# Substitutions in a minibinder against a Streptomyces DUF6233 protein

The target is a DUF6233 domain-containing protein from Streptomyces: MSESGGISDLDKNRALADWLEWQLHRTRNRIRELEVEERQEQRAHERGQAEQSWKIQPNLSRDTAMLHRGGCSLSPQLGFINREEAIIALNEPDIEACRICHPEKGLRAA

The starting design is a 74-residue minibinder: SPPTPAERRYFRRIRRIKVKAAAAEQGRRLGMSPAQVRETVRRSMQELDESGKPRSTYAELERAVLRAVGEVLA

Predicted complex (target, then binder):
């Protein structure tokens, strides 16, 4: 009676379920790692974009505006412009440069 | 709610800066001096303001100004 060495269909399906459960845990862990990496990459891109961009802050009561670096905490996150636009903004008569973030530095070195 | 008159002026300021930058880039490609580009842009925007037309979209303003810049060399 040597034929009892096979694995039953029930045992095969139990083993498969255990293996799938283990694979699911591995995959879920990997997903969490990739989500963390994506958030870190997104934050780095946003930081890099803010450091390479400028903002125009309105002074609505005086009908003037102030130029800031994109990362300046003194200005709201609106009115974003690129480098060429910032150079033009500095030449506008009613736009002043922020005295804290000094957005004009590096714009004239081109 | 609709923007206040002051907010509309702010948005116009941003739009005008962006159009001036586009015109400067086109002028450089066409060999125009910066002064020549600035004067052409000033005239084009003044003509649009004097036309009596309702406020143009950004794209309409950009096209009109860039056409005028291109025509200086035609």
């Amino acid at each position: 009676m040597s034929e009892s060495g096979g694995i039953s269909d029930l045992d095969k399906n139990r083993a498969l379920a255990d293996w799938l459960e283990w694979q699911l845990h591995r995959t879920r862990n990997r997903i969490r790692e990739l989500e963390v990496e994506e958030r870190q990459e997104q934050r780095a891109h946003e930081r890099g974009q803010a450091e390479q961009s400028w903002k125009i802050q309105p002074n609505l009561s005086r009908d003037t505006a102030m130029l800031h670096r994109g990362g300046c905490s003194l200005s709201p996150q609106l009115g974003f412009i690129n480098r060429e636009e910032a150079i033009i903004a500095l030449n506008e008569p009613d736009i002043e440069a922020c005295r804290i973030c000094h957005p004009e530095k590096g714009l004239r070195a081109a | 709610s609709p923007p206040t008159p002051a907010e509309r002026r702010y948005f116009r300021r941003i739009r005008r800066i962006k159009v001036k930058a586009a015109a400067a880039e086109q002028g450089r490609r066409l060999g125009m001096s910066p002064a020549q580009v600035r004067e052409t842009v000033r005239r084009s925007m003044q003509e649009l303001d004097e036309s009596g037309k309702p406020r143009s979209t950004y794209a309409e303003l950009e096209r009109a100004v860039l056409r005028a810049v291109g025509e200086v060399l035609a």

The target site combines a helical face (E84, E85, I88, A89), strand residues (I56, P58, D63, T64, A65, I95) and loop residues (L60, G79, F80, I81, E92, D94). The binder lays its first helix across this mixture of acidic and nonpolar side chains. Binder R9 and R13 form salt bridges with target D63, while binder K18, K20 and R28 pair with target E85, E92 and E84, respectively. Binder Y10, I14 and I17 supply much of the nonpolar contact.

All structures and effects on binding described here come from computer prediction, not laboratory measurement. Each round makes substitutions in the running best, which is initially the starting design.

## Round 1: R9Q + Y10F + K20L

Under R9Q + Y10F + K20L, predicted affinity for the target falls sharply. Glutamine and leucine still touch target D63 and I88, but cannot keep the salt bridges to D63 and E92. Phenylalanine lacks tyrosine's hydroxyl, and the hydrogen bond to the target I56 backbone disappears. Binder R16 picks up target E92, apparently too little compensation for these combined losses.

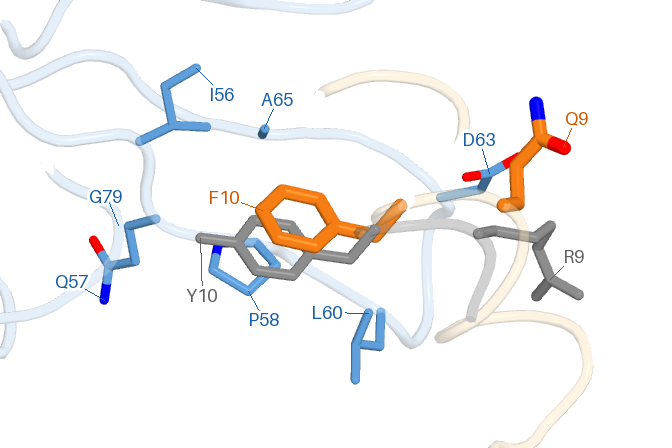
Y10F and R9Q near target I56, P58, L60 and D63, with old side chains gray, new ones orange and target residues blue. Each close-up shows one of several predicted models, with close polar atoms joined by dashes; the text follows the consensus of the predictions, so the two can differ.

## Round 2: I14Q + A21R

The I14Q + A21R variant is predicted to bind far less tightly than the running best. No reliable bound structure emerges, so only the old contacts offer clues. Glutamine makes a nonpolar contact with target I56 polar. Arginine might seem to suit target E85, but may be too large for the space alanine occupies.

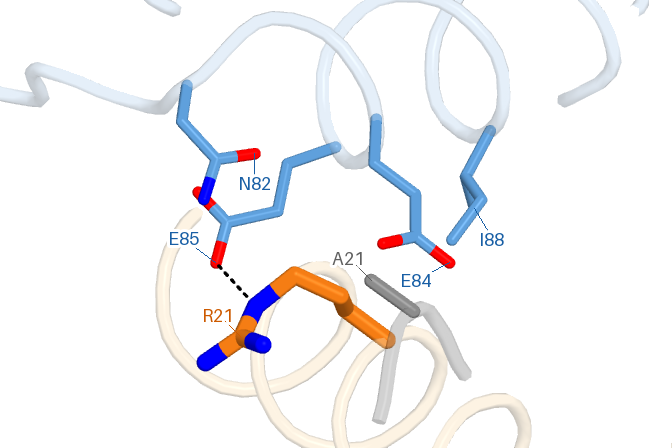
A21R with target N82, E84, E85 and I88.

## Round 3: Y10M + R13L

Against the running best, Y10M + R13L roughly ties on predicted affinity and is not kept. Methionine loses the backbone hydrogen bond but lies against target P58, L78 and G79. Leucine gives up target D63 and meets I56 instead. Binder R9 adds hydrogen bonds to the backbone of target N59 and R62, which may offset the losses.

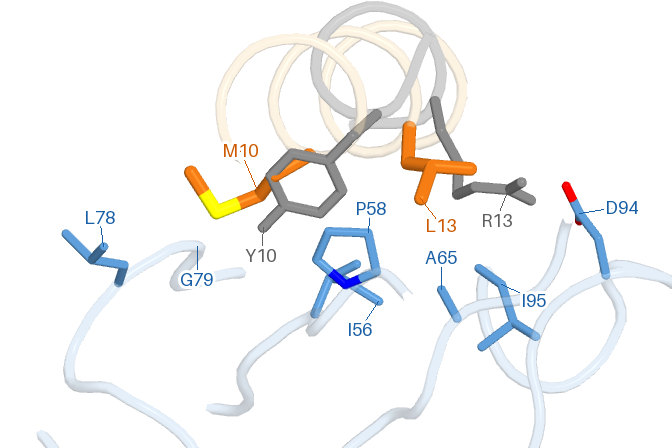
Y10M and R13L with target I56, P58, L78 and G79.

## Round 4: R9H + K18Y

With R9H + K18Y, modelled affinity drops steeply, and the binder cannot be placed with confidence. The original side chains form salt bridges with target D63 and E85. Histidine is shorter than arginine and mostly uncharged, and tyrosine is neutral, so both pairings are probably lost.

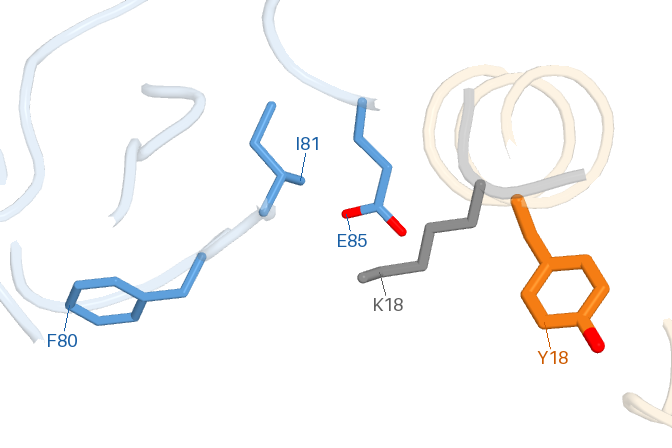
K18Y laid onto the earlier design's pose, near target F80, I81 and E85.

## Round 5: K18I + A21V

The K18I + A21V variant is expected to bind much more weakly than the running best. Its placement is uncertain. Both positions originally contact target E85, and the substitutions would confront that carboxylate with branched hydrocarbon while removing its lysine partner.

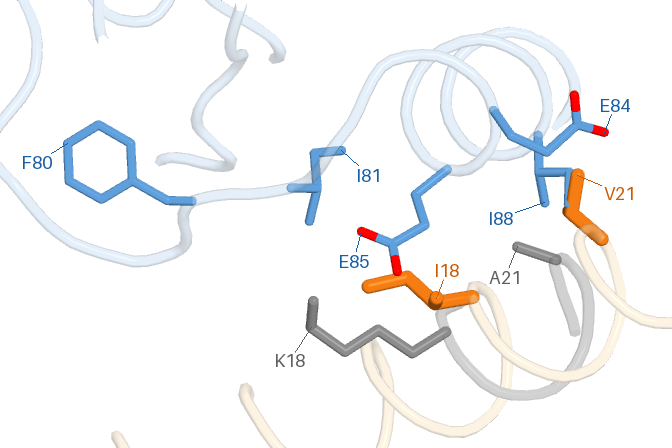
K18I and A21V laid onto the earlier design's pose, near target I81, E84, E85 and I88.

## Round 6: Y10I + A21Y + R28K

Against the running best, Y10I + A21Y + R28K loses heavily on predicted affinity. No dependable complex is obtained. Isoleucine cannot reproduce tyrosine's hydrogen bond to target I56, a ring at binder position 21 may crowd target E85, and lysine has less reach than arginine toward target E84. Any of these could contribute.

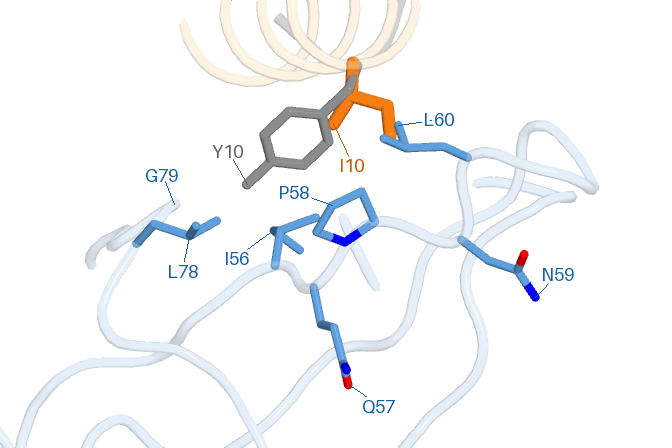
Y10I laid onto the earlier design's pose, near target I56, P58, L60 and L78.

## Round 7: E25R + E62R

Under E25R + E62R, predicted affinity goes up. Neither glutamate has a steady target contact. The new R25, on the first helix, forms a salt bridge with target E84, while binder R62, on the third helix, remains unengaged. The gain may reflect that bridge, a more positive binder facing an acidic site, or both. This variant becomes the running best.

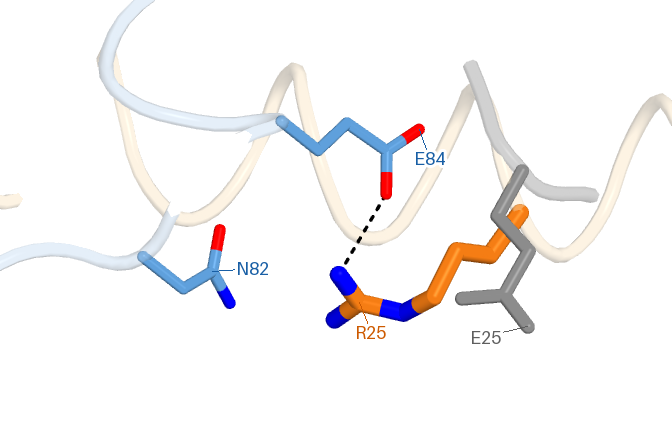
E25R with target N82 and E84.

## Round 8: I14M + S56F

The I14M + S56F variant is modelled to bind about as tightly as the running best. Methionine keeps the contact with target I56 and extends to G79, but binder Y10 loses target L78. Binder position 56, in a loop, makes no steady contact as either residue. Neither substitution is retained here.

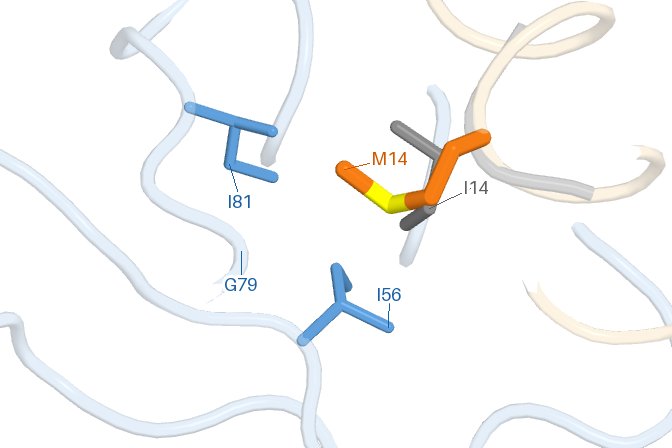
I14M with target I56, G79 and I81.

## Round 9: A6K + R13D + R28K

Against the running best, A6K + R13D + R28K loses by a wide margin on computed affinity. K6 still touches target L60. Aspartate, however, abandons arginine's bonds to target D63 and brings a negative charge close to target D94, a likely source of repulsion. K28 fails to hold target E84 despite conserving the charge, and binder Y10 loses its backbone hydrogen bond.

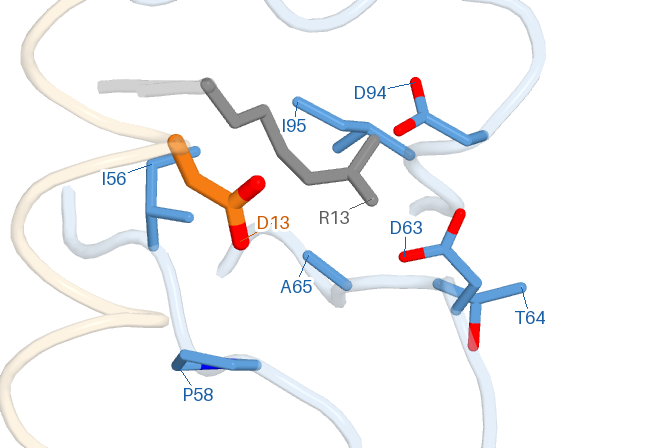
R13D with target D63, T64, D94 and I95.

## Round 10: R13F + I17Q + R28N

With R13F + I17Q + R28N, expected affinity declines greatly, and no trustworthy binding position is found. The substitutions remove the charges that pair with target D63 and E84. They also put a polar amide where isoleucine lies against target I88 and A89, a plausible additional cost.

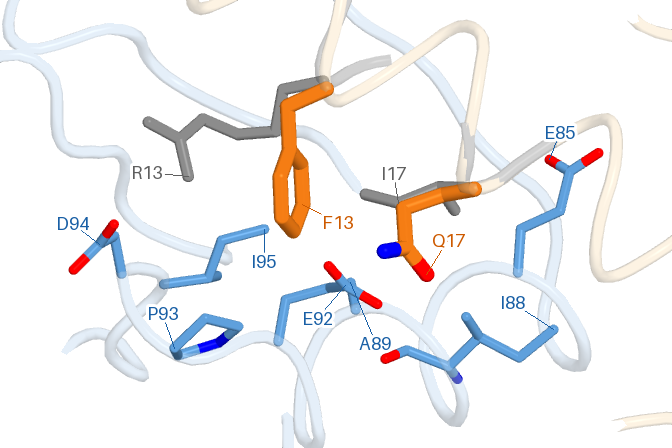
R13F and I17Q laid onto the earlier design's pose, near target I88, A89, D94 and I95.

## Round 11: R9K + R13K

The R9K + R13K variant is predicted to bind about as tightly as the running best, which stays in place. Both lysines preserve the salt bridges to target D63. K13 also keeps the hydrogen bond to that residue's backbone and adds a bridge to target D94. Arginine's particular shape appears dispensable at these two positions.

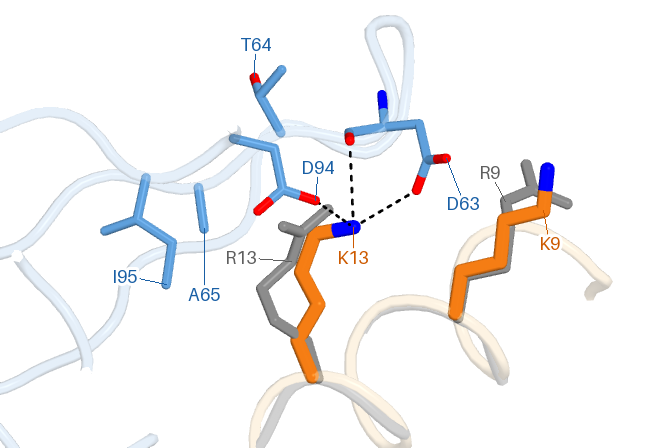
R9K and R13K with target D63, T64 and D94.

## Round 12: Y10A + I14M + A22I

Against the running best, Y10A + I14M + A22I wins on predicted affinity. Alanine sheds tyrosine's hydrogen bond and only grazes target P58 and L60. M14 contacts target I56 and I81, while I22 has no steady partner. Binder R13 gains a hydrogen bond to the target T64 backbone, and binder R16 forms salt bridges with target E92 and D94.

Removing the ring may let the helix settle differently. Since I14M brought no gain in round 8, its companions probably matter, although their roles are not isolated. All three substitutions are carried forward.

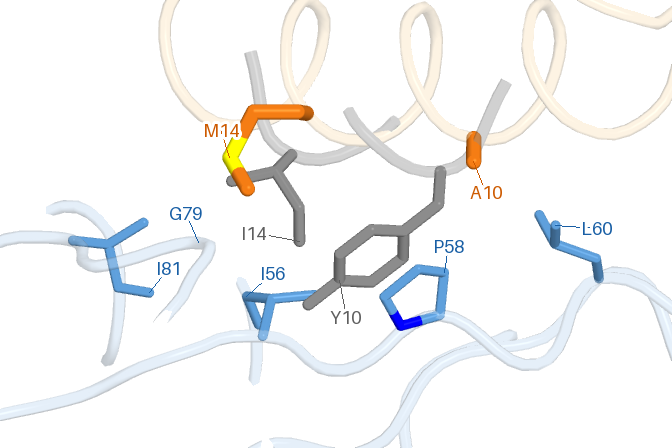
Y10A and I14M, with the old binder laid onto the new pose, near target I56, P58, L60 and I81.

## Round 13: R13M + Y58Q + R62E

Under R13M + Y58Q + R62E, modelled affinity holds steady. Methionine loses arginine's salt bridges and hydrogen bonds but still lies against target T64, A65 and I95, suggesting that nonpolar contact is useful here too. In the running best, the binder's third helix also touches target E38, E41, Q42 and H45. This variant releases that second patch without an evident net cost, and is not adopted.

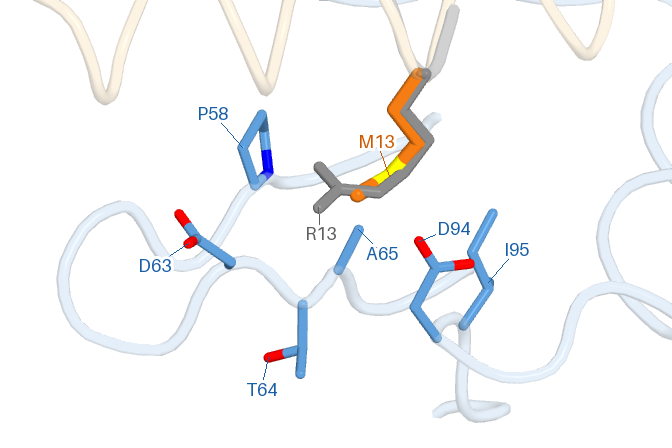
R13M with target D63, T64, A65, D94 and I95.

## Round 14: A59T + R62Y

The A59T + R62Y variant is expected to bind far less tightly than the running best. Binder position 59 loses target E38 and Q42, and position 62 loses target E41. On the first helix, R13 loses its hydrogen bond to target T64 and I17 leaves target I95. Round 13 gave up the same third-helix contacts and tied, so the contacts do not readily explain so large a drop.

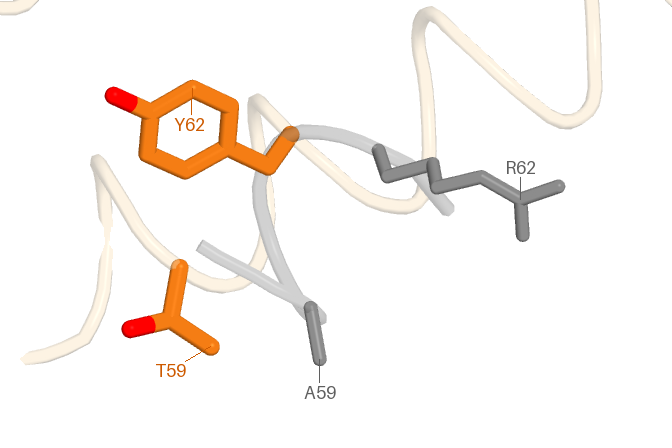
A59T and R62Y, with the old binder laid onto the new pose and no target residue close enough to draw.

## Round 15: R16N + I17K

Against the running best, R16N + I17K loses substantially on predicted affinity. The bound arrangement is unresolved. Asparagine cannot replace arginine's salt bridges to target E92 and D94, and lysine would bring a charge against nonpolar target A89 and I95. Moving a positive charge one step along a helix turns it by about 100 degrees, toward different neighbors.

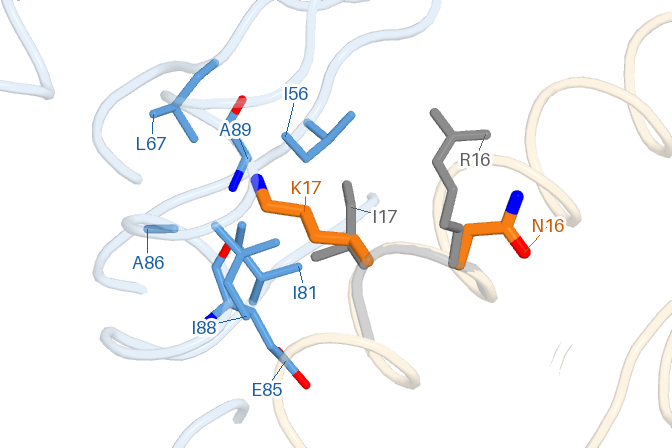
R16N and I17K laid onto the earlier design's pose, near target I81, E85, I88 and A89.

## Round 16: I17V + Y58Q

With I17V + Y58Q, computed affinity rises. Valine, one carbon smaller than isoleucine, keeps target E85 and A89 and exchanges I95 for I56 and I88. Binder A10 now rests against target P58, while the third helix lets go of target E41, Q42 and H45. A better fit of the first helix is a reasonable inference, though neither substitution is tested alone. This variant becomes the running best.

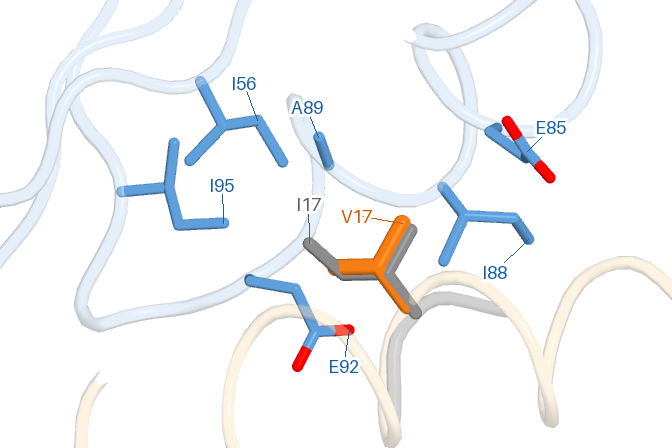
I17V with target I56, E85, I88, A89 and I95.

## Round 17: A6V + A21M

The A6V + A21M variant is predicted to bind much less tightly than the running best, and yields no convincing complex. The two alanines sit against target L60 and E85, where added bulk could push the helix away. Every enlargement of binder A21 so far accompanies a large predicted loss, though always alongside other substitutions.

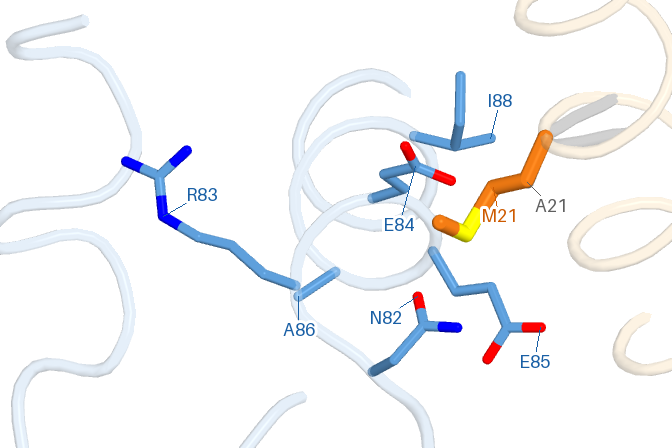
A21M laid onto the earlier design's pose, near target E84, E85 and I88.

## Round 18: R9L + K20A

Against the running best, R9L + K20A loses heavily on modelled affinity. Leucine makes only glancing contact with target D63, and alanine keeps target I88 but cannot reach E92. Both salt bridges vanish, as does the one from binder R16 to target D94. The parallel with round 1 suggests that at least one of the two removed charges is important.

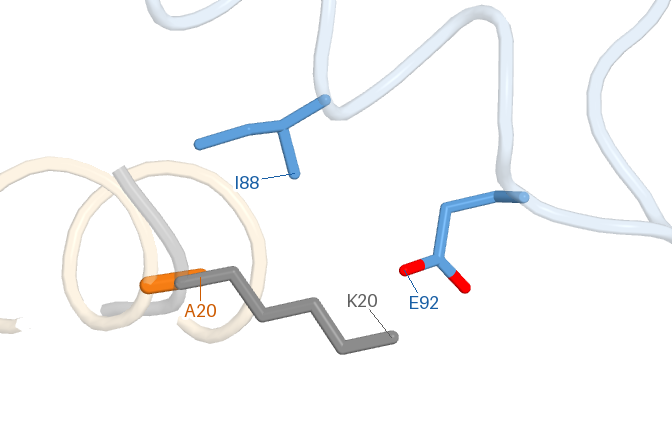
K20A with target I88 and E92.

## Round 19: R9I + R13L + K20G

Under R9I + R13L + K20G, predicted affinity falls sharply, and the binder's position cannot be established. Target D63 is left without either arginine partner, and target E92 loses its lysine. Glycine may also destabilize the helix. R13L was tolerated in round 3, when binder R9 and K20 were still present.

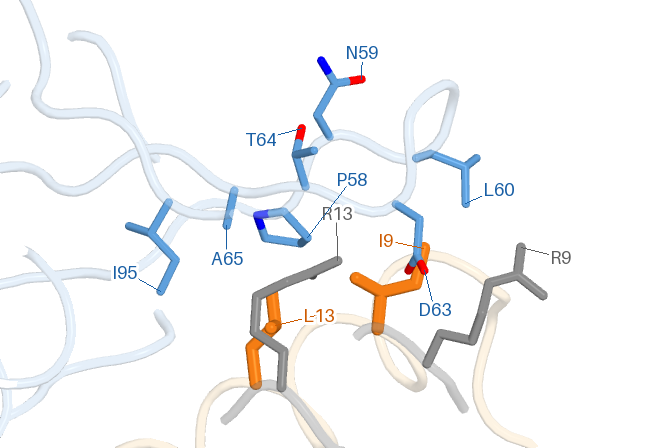
R9I and R13L laid onto the earlier design's pose, near target P58, D63, T64 and I95.

## The final design

The best design overall comes from round 16 and carries Y10A + I14M + I17V + A22I + E25R + Y58Q + E62R. It is predicted to bind far more tightly than the starting design, with a confidently modelled interface.

Its sequence is: SPPTPAERRAFRRMRRVKVKAIAARQGRRLGMSPAQVRETVRRSMQELDESGKPRSTQAELRRAVLRAVGEVLA

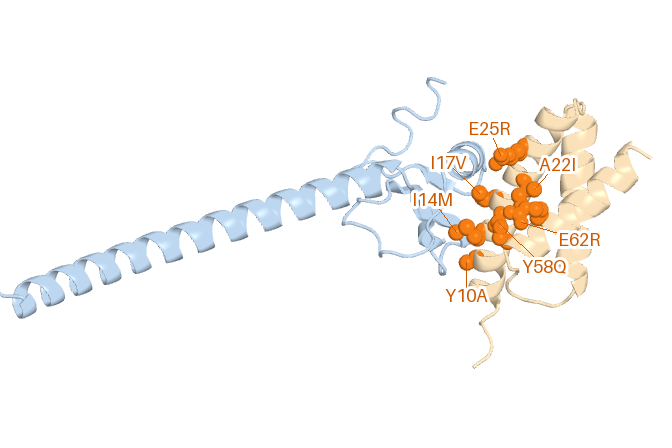
The whole final complex, with the target pale blue, the binder pale orange and side chains that differ from the start shown as orange spheres.

## What this target wants from a binder

The predictions favor a helix that presents positive side chains to the target's acidic residues. Binder R9 pairs with target D63, R13 with D63 and D94, R16 with E92 and D94, K18 with E85, K20 with E92, and R28 with E84. Lysine serves at positions 9 and 13, whereas every variant replacing R28 fares poorly. Position 13 also tolerates methionine or leucine in some combinations. Reversing the negative charges at binder positions 25 and 62 is favored, although neither arginine holds a steady contact in the final model.

Between the charges, the predictions favor modest nonpolar side chains: methionine at binder position 14 against target I56, G79 and I81, and valine at 17 against target I56, I88 and A89. Alanines at binder positions 6, 10 and 21 fit against target L60, P58 and E85. The third-helix contacts appear dispensable.

The changes to avoid are loss of positive charge at binder positions 9, 16, 18 or 20, an acid at 13, polar residues at 14 or 17, and added bulk at 21. Each is inferred from combined substitutions, so these are predicted tendencies rather than isolated effects.